Side-chain replacements in an antibody Fv against an integrase domain

The surface that the antibody Fv covered was a patch of strands and an adjoining loop, rich in basic side chains and bearing a tryptophan. It belonged to an AP2-like integrase N-terminal domain-containing protein from Cellulomonas. All structures and binding outcomes described here were computed, and none was measured in an assay.

Target sequence: MSPKPLARQRADGGVTYQVKWRLGGTRAGAWASESFTSERAAQRFCLDVEDAGMQWPDGWVKGQGYVQAVEPAAPVTTYADVAA

Starting design: VH: DVQLQESGPSLVKPSQTLSLTCSVTGDSITSDDWSWIRKFPGNRLEYMGFVSKEGEAYYNPSLKSRISITRDTSKNQYYLDLNSVTTEDTATYYCANGDLDYWGQGTLVTVSA VL: DIVLTQSPATLSVTPGNSVSLSCRASQSVDFNLHWYQQKSHESPRLLIKYANTLESGIPSRFSGSGSGTDFTLSINSVETEDFGMYFCQQDDSSIGTFGGGTKLEIK

Co-folded model of the target and the binder:
């Protein structure tokens, strides 16, 4: 089943979007999750999870997004609306 | 749309094996996990186990030595075998998908001498 | 084992009134808590996934809240079709568990 963003209300009234899925897309898999402040970023991440066969997308670091190859001065996180 | 149908005997004698079939239509059984759940008299539900989309079975520890869940991908069916039944195994048996959002209608199995 | 304790065991309500059903987990299940309705002679019907996400086709008078260990199903303005059993279910573990149920009956 394709993951979808789950809207969660924060105590301060803001909204986070959680993506939860079973690794490998089966009940035997461990739960994985990622959080976003942007619904659009969460939706894009859901597609990346599907494309990765329900695994973590290649190059994604939880809490940081896609990590660029080394540029020591300015790390950039793609889909960077991550809220813990 | 996914549909599930339980079939098998409605009466089983103590010490025998309870054997049920779930027939799945509207999806391939290799596309999902497939579960067995039972409801006892008194309305208590128990999750018995599942077979994964890769074909591996996982069981409730309370049943582990008595239960077997298998599948036949060519028939699009999966099966429950529960060995050495007692009257305490009298229940309505349901098949369901892995996320428990599609359920069969249920079949009552009575264990009685 | 994750034990889910539902309370009350039976809830009598006059149609039109609102109710809340409780489910408490023996350890955190995060948001992996789901709510089912089962009427007499029917299969369980999924109402709420992941604590608060209403399933398609379920009336908006149903809502869910909570996370971790303490969860609530609310029904605003109970209708006669709502009477029956309500179960919470966790799937934080691969082998999920069900609560003991709350029977909703006419007062």
């Amino acid at each position: 089943m394709s993951p979808k963003p789950l809207a969660r209300q924060r105590a301060d009234g803001g909204v986070t979007y959680q993506v939860k899925w079973r690794l490998g897309g089966t009940r035997a898999g461990a739960w994985a999750s990622e959080s976003f402040t942007s619904e659009r970023a969460a939706q894009r991440f859901c597609l990346d999870v599907e494309d990765a066969g329900m695994q973590w997308p290649d190059g994604w670091v939880k809490g940081q997004g896609y990590v660029q190859a080394v540029e020591p001065a300015a790390p950039v996180t793609t889909y960077a609306d991550v809220a813990a | 749309d996914v549909q599930l149908q339980e079939s098998g005997p409605s009466l089983v004698k103590p010490s025998q094996t309870l054997s049920l079939t779930c027939s799945v239509t509207g999806d391939s059984i290799t596309s999902d996990d497939w579960s067995w759940i039972r409801k006892f008299p008194g309305n208590r539900l128990e999750y018995m186990g599942f077979v994964s989309k890769e074909g591996e079975a996982y069981y409730n520890p309370s049943l582990k030595s008595r239960i077997s869940i298998t599948r036949d991908t060519s028939k699009n069916q999966y099966y429950l075998d529960l060995n050495s039944v007692t009257t305490e195994d009298t229940a309505t048996y349901y098949c369901a998908n892995g996320d428990l959002d599609y359920w069969g209608q249920g079949t009552l199995v009575t264990v009685s001498a | 084992d994750i034990v889910l304790t539902q309370s009350p065991a039976t809830l009598s309500v006059t149609p039109g009134n609102s109710v809340s059903l409780s489910c408490r987990a023996s350890q955190s299940v995060d948001f992996n808590l789901h709510w089912y309705q089962q009427k007499s002679h029917e299969s369980p019907r999924l109402l709420i996934k992941y604590a608060n996400t209403l399933e398609s086709g379920i009336p908006s008078r149903f809502s869910g809240s909570g996370s971790g260990t303490d969860f609530t199903l609310s029904i605003n303005s109970v209708e006669t079709e709502d009477f029956g059993m309500y179960f919470c279910q966790q799937d934080d573990s691969s082998i999920g568990t069900f609560g003991g149920g709350t029977k909703l009956e006419i007062k």

Numbering runs sequentially along each chain, without an antibody scheme. At the start, VH lay against the target loop from Gly24 to Ala28, while VL covered the strands and also reached that loop. Each candidate was built from the baseline, the best design up to that point.

VL Asn32His changed a CDR-L1 residue that rested against target Trp31. The candidate was predicted to be a weaker binder than the baseline and was dropped. Histidine touched target Lys20 as well as Trp31, but around target Arg27, VH Asp33 and VL Ser94 lost interactions while VL Asp91 gained a salt bridge. The ring may have shifted the fit unfavorably.

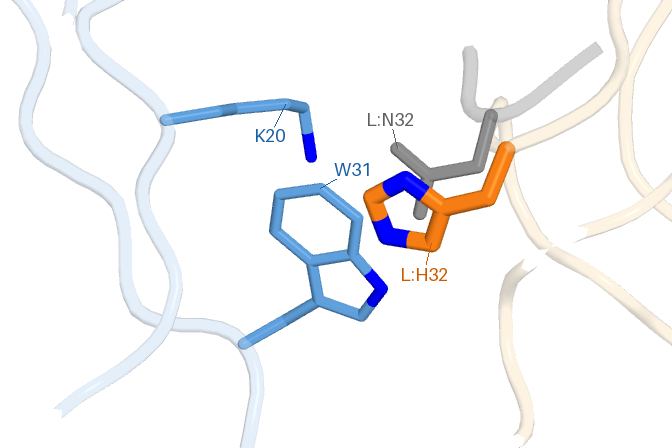
VL Asn32His beside target Lys20 and Trp31, with the old side chain gray, the new one orange and target residues blue. Dashes in these pictures mark polar contacts in a single prediction; the text counts only contacts that most of the models share.

VH Gly98Leu altered CDR-H3, where the glycine backbone hydrogen-bonded to target Arg27. In the model, it greatly impaired binding. No reliable placement on the target emerged, perhaps because there was no room for a side chain so near the arginine.

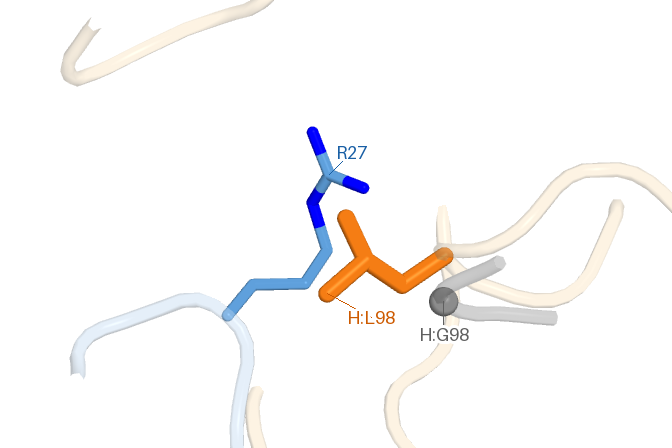
VH Gly98Leu, superimposed on the baseline pose, with target Arg27.

VL Ser93Glu replaced a CDR-L3 residue whose backbone hydrogen-bonded to target Arg22. With it, computed binding came out stronger, and the candidate became the baseline. The backbone bond persisted, and VH Asp99 now touched target Met1. Extra negative charge may have suited the basic surface, although the glutamate formed no salt bridge.

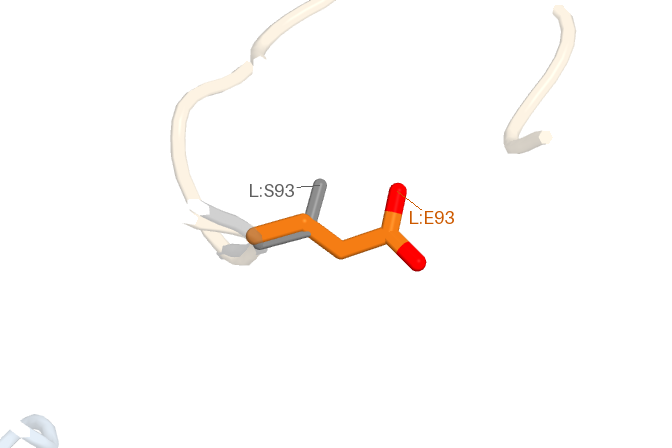
VL Ser93Glu, with no target residue near enough to be drawn.

VH Ser35Gln/VL Asp30Trp changed a CDR-H1 serine that grazed target Arg27 and a CDR-L1 aspartate salt-bridged to target Lys20. This candidate was predicted to be much the weaker binder and had no dependable pose. Tryptophan could not supply the lost charge, and glutamine may have crowded the arginine, but their effects could not be separated.

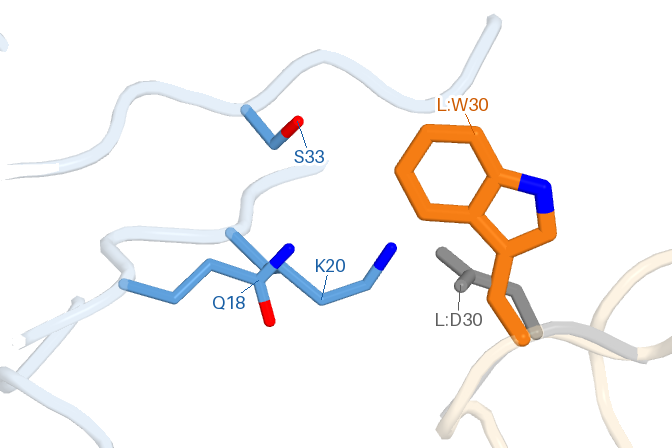
VL Asp30Trp, superimposed on the baseline pose, with target Gln18, Lys20 and Ser33.

In VL Asn32Leu/Gly96Ser, the asparagine had been touching target Trp31 and, in this baseline, hydrogen-bonding to Lys20, while the CDR-L3 glycine only brushed target Arg27. The pair improved predicted binding and was carried forward. Leucine lay against target Lys20 and Trp31, and serine remained marginal. VL Asp91 gained a salt bridge to target Arg27, though VL Tyr50 and Thr53 lost some packing. An aliphatic side chain plausibly suited the indole ring and the lysine's hydrocarbon stem, but neither replacement was tested alone.

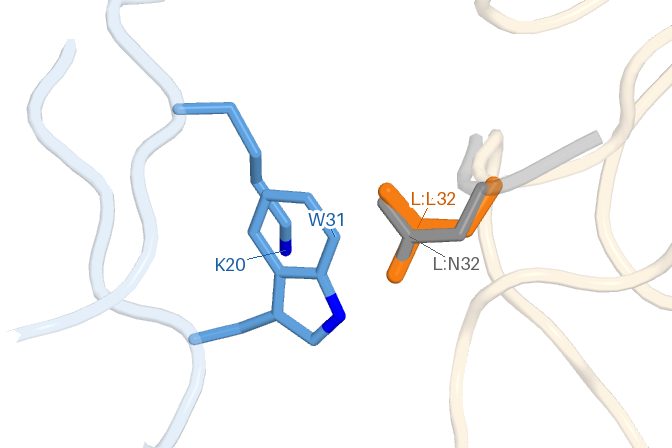
VL Asn32Leu with target Lys20 and Trp31.

VL Asp30Val/Tyr50Ser replaced the salt-bridge partner of target Lys20 and a CDR-L2 tyrosine lying on target Leu6. Modelled binding came out far weaker than for the baseline. Valine made no lasting contact, while serine still reached target Leu6. Losing the charge pair, the ring's broad surface or both probably accounted for the drop.

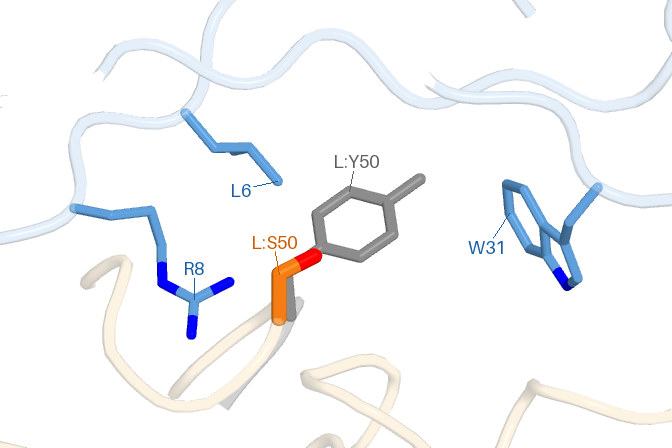
VL Tyr50Ser with target Leu6, Arg8 and Trp31.

VH Phe50His altered the CDR-H2 ring that lay against target Arg27 and Ala28. The candidate was a far weaker binder by prediction, and its position on the target was uncertain. A smaller, more polar ring presumably made a poorer surface for this stretch of loop.

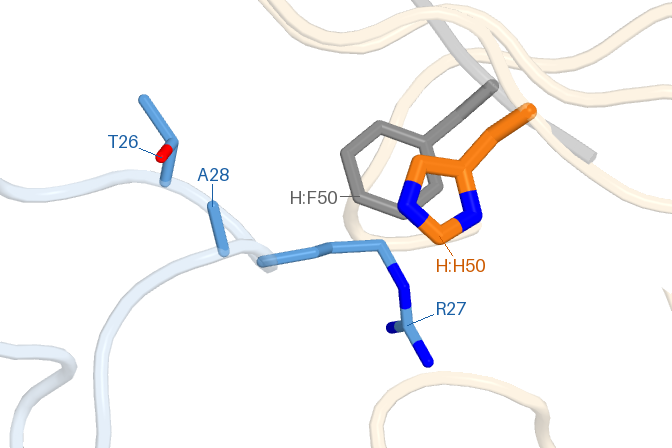
VH Phe50His with target Thr26, Arg27 and Ala28.

VH Asp33Tyr/Phe50Tyr changed the same phenylalanine along with a CDR-H1 aspartate, which nestled against target Thr26 and Arg27 and hydrogen-bonded to the threonine and the arginine's backbone. The pair was expected to impair binding severely. No trustworthy complex was obtained. Both side chains grew, so crowding of the loop was a plausible cause, as was loss of the aspartate's bonds.

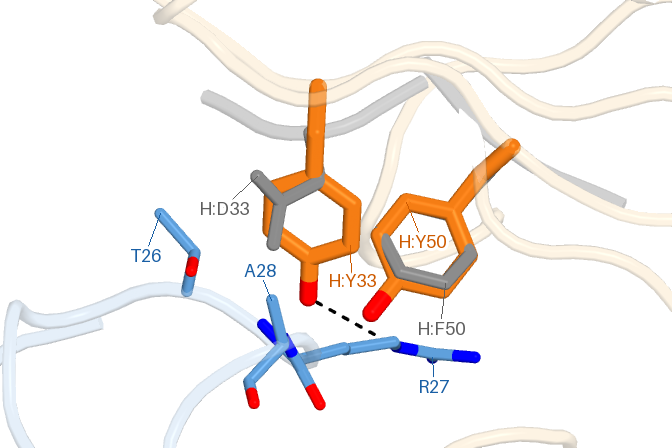
VH Asp33Tyr/Phe50Tyr with target Thr26, Arg27 and Ala28.

VH Asp33Ser/VL Asp92Asn replaced that loop-binding aspartate and a CDR-L3 aspartate whose backbone bonded to target Trp31. Computed binding came out much weaker. Serine kept the bond to the backbone of target Arg27 but lost the packing and the bond to Thr26, and asparagine hardly reached target Trp31. A looser hold on the loop may have mattered, as may the removal of two negative charges facing a basic patch.

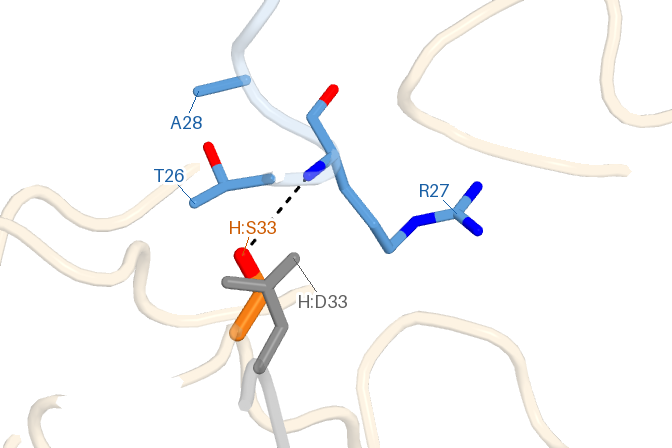
VH Asp33Ser with target Thr26, Arg27 and Ala28.

VH Phe50Trp/Gly98Ile changed two neighbors of target Arg27, the ring that lay against it and the glycine that bonded to it. The candidate was modelled as by far the weaker binder and could not be placed with confidence. Added bulk around the arginine was again a likely cause.

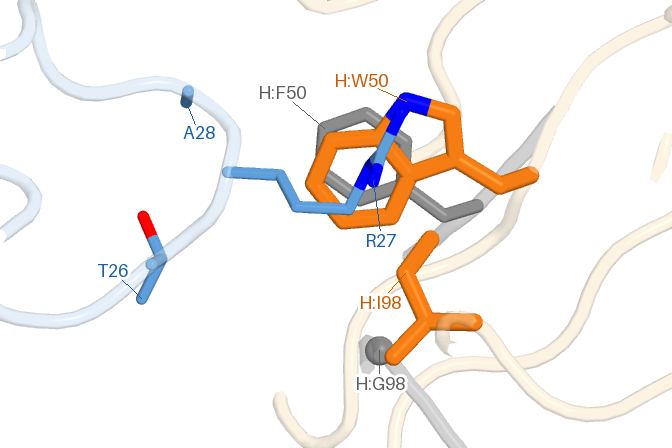
VH Phe50Trp/Gly98Ile with target Thr26, Arg27 and Ala28.

VL Leu32Val/Glu93Arg/Ser94Thr involved the leucine on target Lys20 and Trp31 and two CDR-L3 residues whose backbones bonded to target Arg22 and Arg27, respectively. Together they made little difference to predicted binding, and the baseline stayed. All three new residues kept those contacts. Elsewhere, VL Tyr50 regained target Trp31, VL Asp92 lost its bond to it, and VL Ser96 bonded to target Arg27. Even a charge reversal seemed tolerable at VL position 93, probably because its contact ran through the backbone.

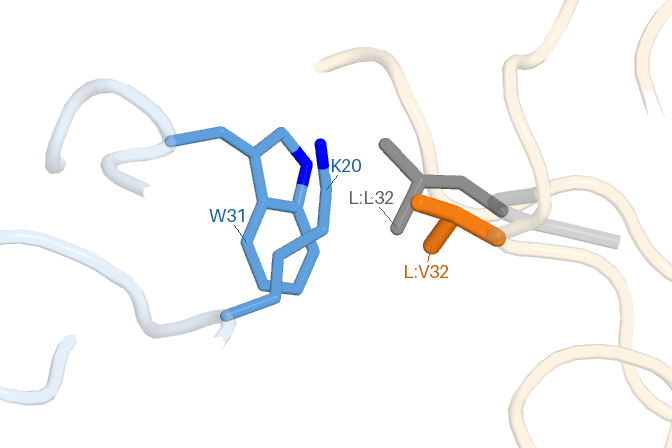
VL Leu32Val with target Lys20 and Trp31.

VL Leu32Val/Ser94Asn paired the same valine with a different replacement of the serine bonded to target Arg27. Binding came out weaker in the model. Valine kept its packing, but asparagine had no stable contact, and VL Asp92 and Glu93 lost their backbone bonds to target Trp31 and Arg22. Gains elsewhere, including a salt bridge from VL Asp92 to target Lys20, did not compensate. Comparison with the preceding candidate suggested that asparagine had disturbed CDR-L3.

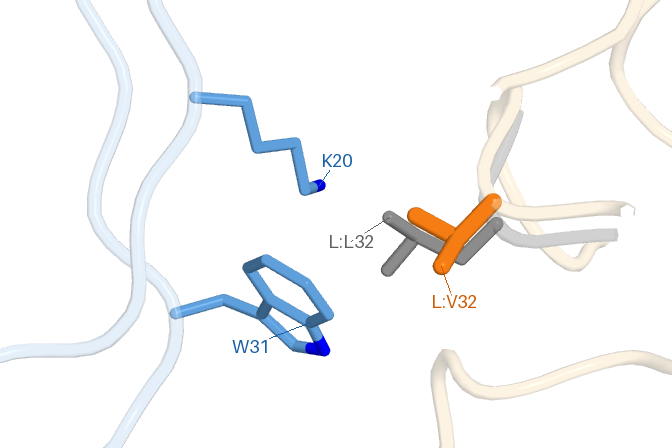
VL Leu32Val beside target Lys20 and Trp31.

VH Asp32Ala/VL Phe31Val/VL Asp92Leu replaced a CDR-H1 aspartate with no regular contact, a CDR-L1 ring on target Arg8, and the aspartate whose backbone bonded to target Trp31. The candidate was predicted to be the stronger binder and became the baseline. Alanine stayed clear of the target, valine leaned on target Lys20, and leucine kept the backbone bond. VL Tyr50 and Asp91 gained packing against target Trp31, and VH Lys53 moved its bond from target Gly25 to Gly24. A closer fit around the tryptophan may have helped, though no single replacement could be credited.

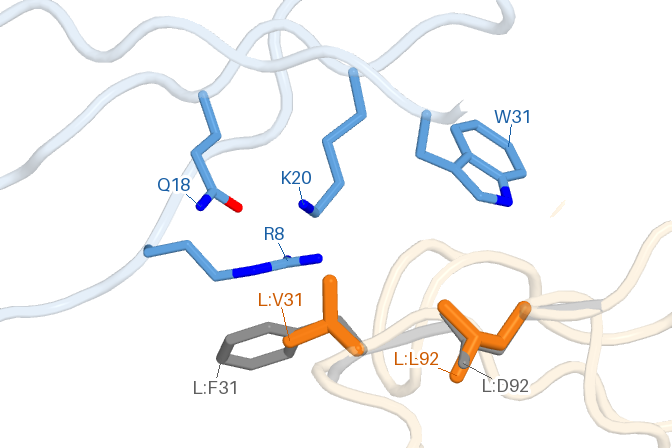
VL Phe31Val/Asp92Leu with target Arg8, Gln18, Lys20 and Trp31.

VL Glu93Ser restored the original residue where the backbone now bonded to target Arg22 and Arg27. It made essentially no difference to computed binding, so glutamate was retained. Both bonds survived, and VH Asp99 gained contact with target Met1. The contacts did not explain why glutamate's earlier advantage had disappeared.

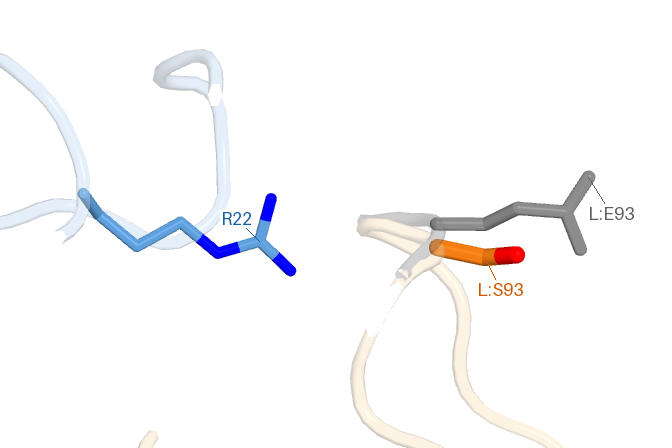
VL Glu93Ser with target Arg22.

VH Asp101Tyr/VL Asp91Lys changed a CDR-H3 residue that skimmed target Met1 and a CDR-L3 aspartate that salt-bridged target Arg22 and Arg27 and touched Trp31. Predicted binding came out far weaker, with no convincing pose. Placing a lysine beside two arginines was the likelier cause, through charge repulsion, although it was not tested alone.

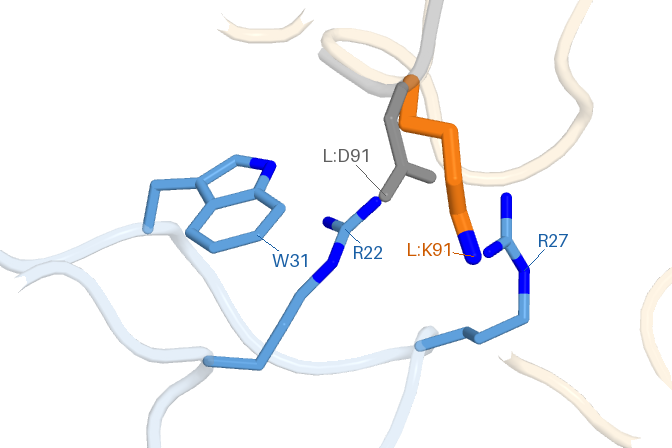
VL Asp91Lys, superimposed on the baseline pose, with target Arg22, Arg27 and Trp31.

VL Leu32Met/Tyr50Arg replaced two residues lying against target Trp31, of which the tyrosine also touched target Leu6 and bonded through its backbone to Arg8. The candidate was expected to be a much weaker binder. Methionine touched target Lys20 and Trp31, but arginine traded the tyrosine's contacts for a bond to the backbone of target Lys20, and VL Val31 and Asp91 lost packing. A positive charge in place of an aromatic ring probably suited this basic surface poorly.

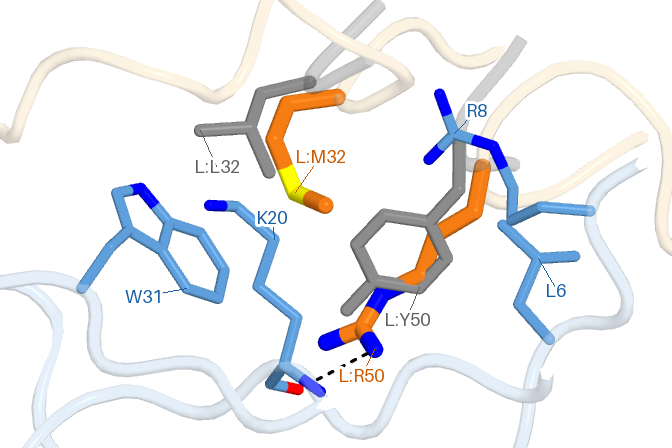
VL Leu32Met/Tyr50Arg with target Leu6, Arg8, Lys20 and Trp31.

The best design overall carried VH Asp32Ala and VL Phe31Val/Asn32Leu/Asp92Leu/Ser93Glu/Gly96Ser. It was predicted to bind far better than the starting design, and its interface was modelled with confidence.

Final design: VH: DVQLQESGPSLVKPSQTLSLTCSVTGDSITSADWSWIRKFPGNRLEYMGFVSKEGEAYYNPSLKSRISITRDTSKNQYYLDLNSVTTEDTATYYCANGDLDYWGQGTLVTVSA VL: DIVLTQSPATLSVTPGNSVSLSCRASQSVDVLLHWYQQKSHESPRLLIKYANTLESGIPSRFSGSGSGTDFTLSINSVETEDFGMYFCQQDLESISTFGGGTKLEIK

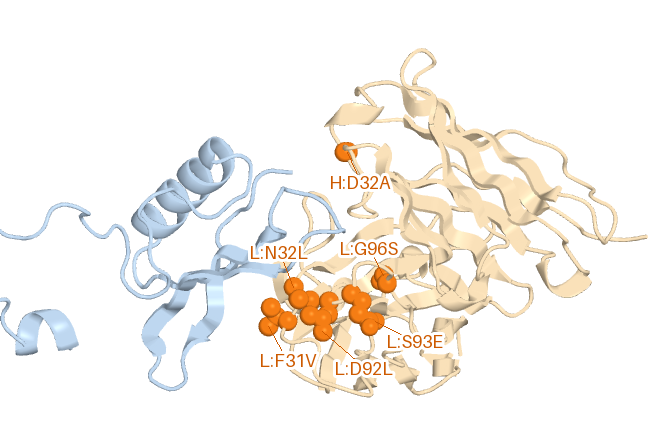
The whole final complex, with the target pale blue, the binder pale orange and side chains that differ from the start as orange spheres.

For this target, the predictions favored acidic side chains at specific places: VL Asp91 beside target Arg22 and Arg27, VL Asp30 beside target Lys20, and VH Asp33 on the loop at target Thr26. Around target Arg27, they preferred phenylalanine at VH 50 and glycine at VH 98, each supported by a single replacement. Over target Leu6, Lys20 and Trp31, they favored tyrosine at VL 50 and aliphatic residues at VL 31, 32 and 92, although this evidence, like that for the aspartates, came from combined replacements. VL 93 and 94 bound through their backbones and allowed some variety while those bonds held. The predictions argued against adding bulk near the target loop, removing the aspartates that gripped it or paired with target Lys20, and placing positive charge at VL 50 or 91.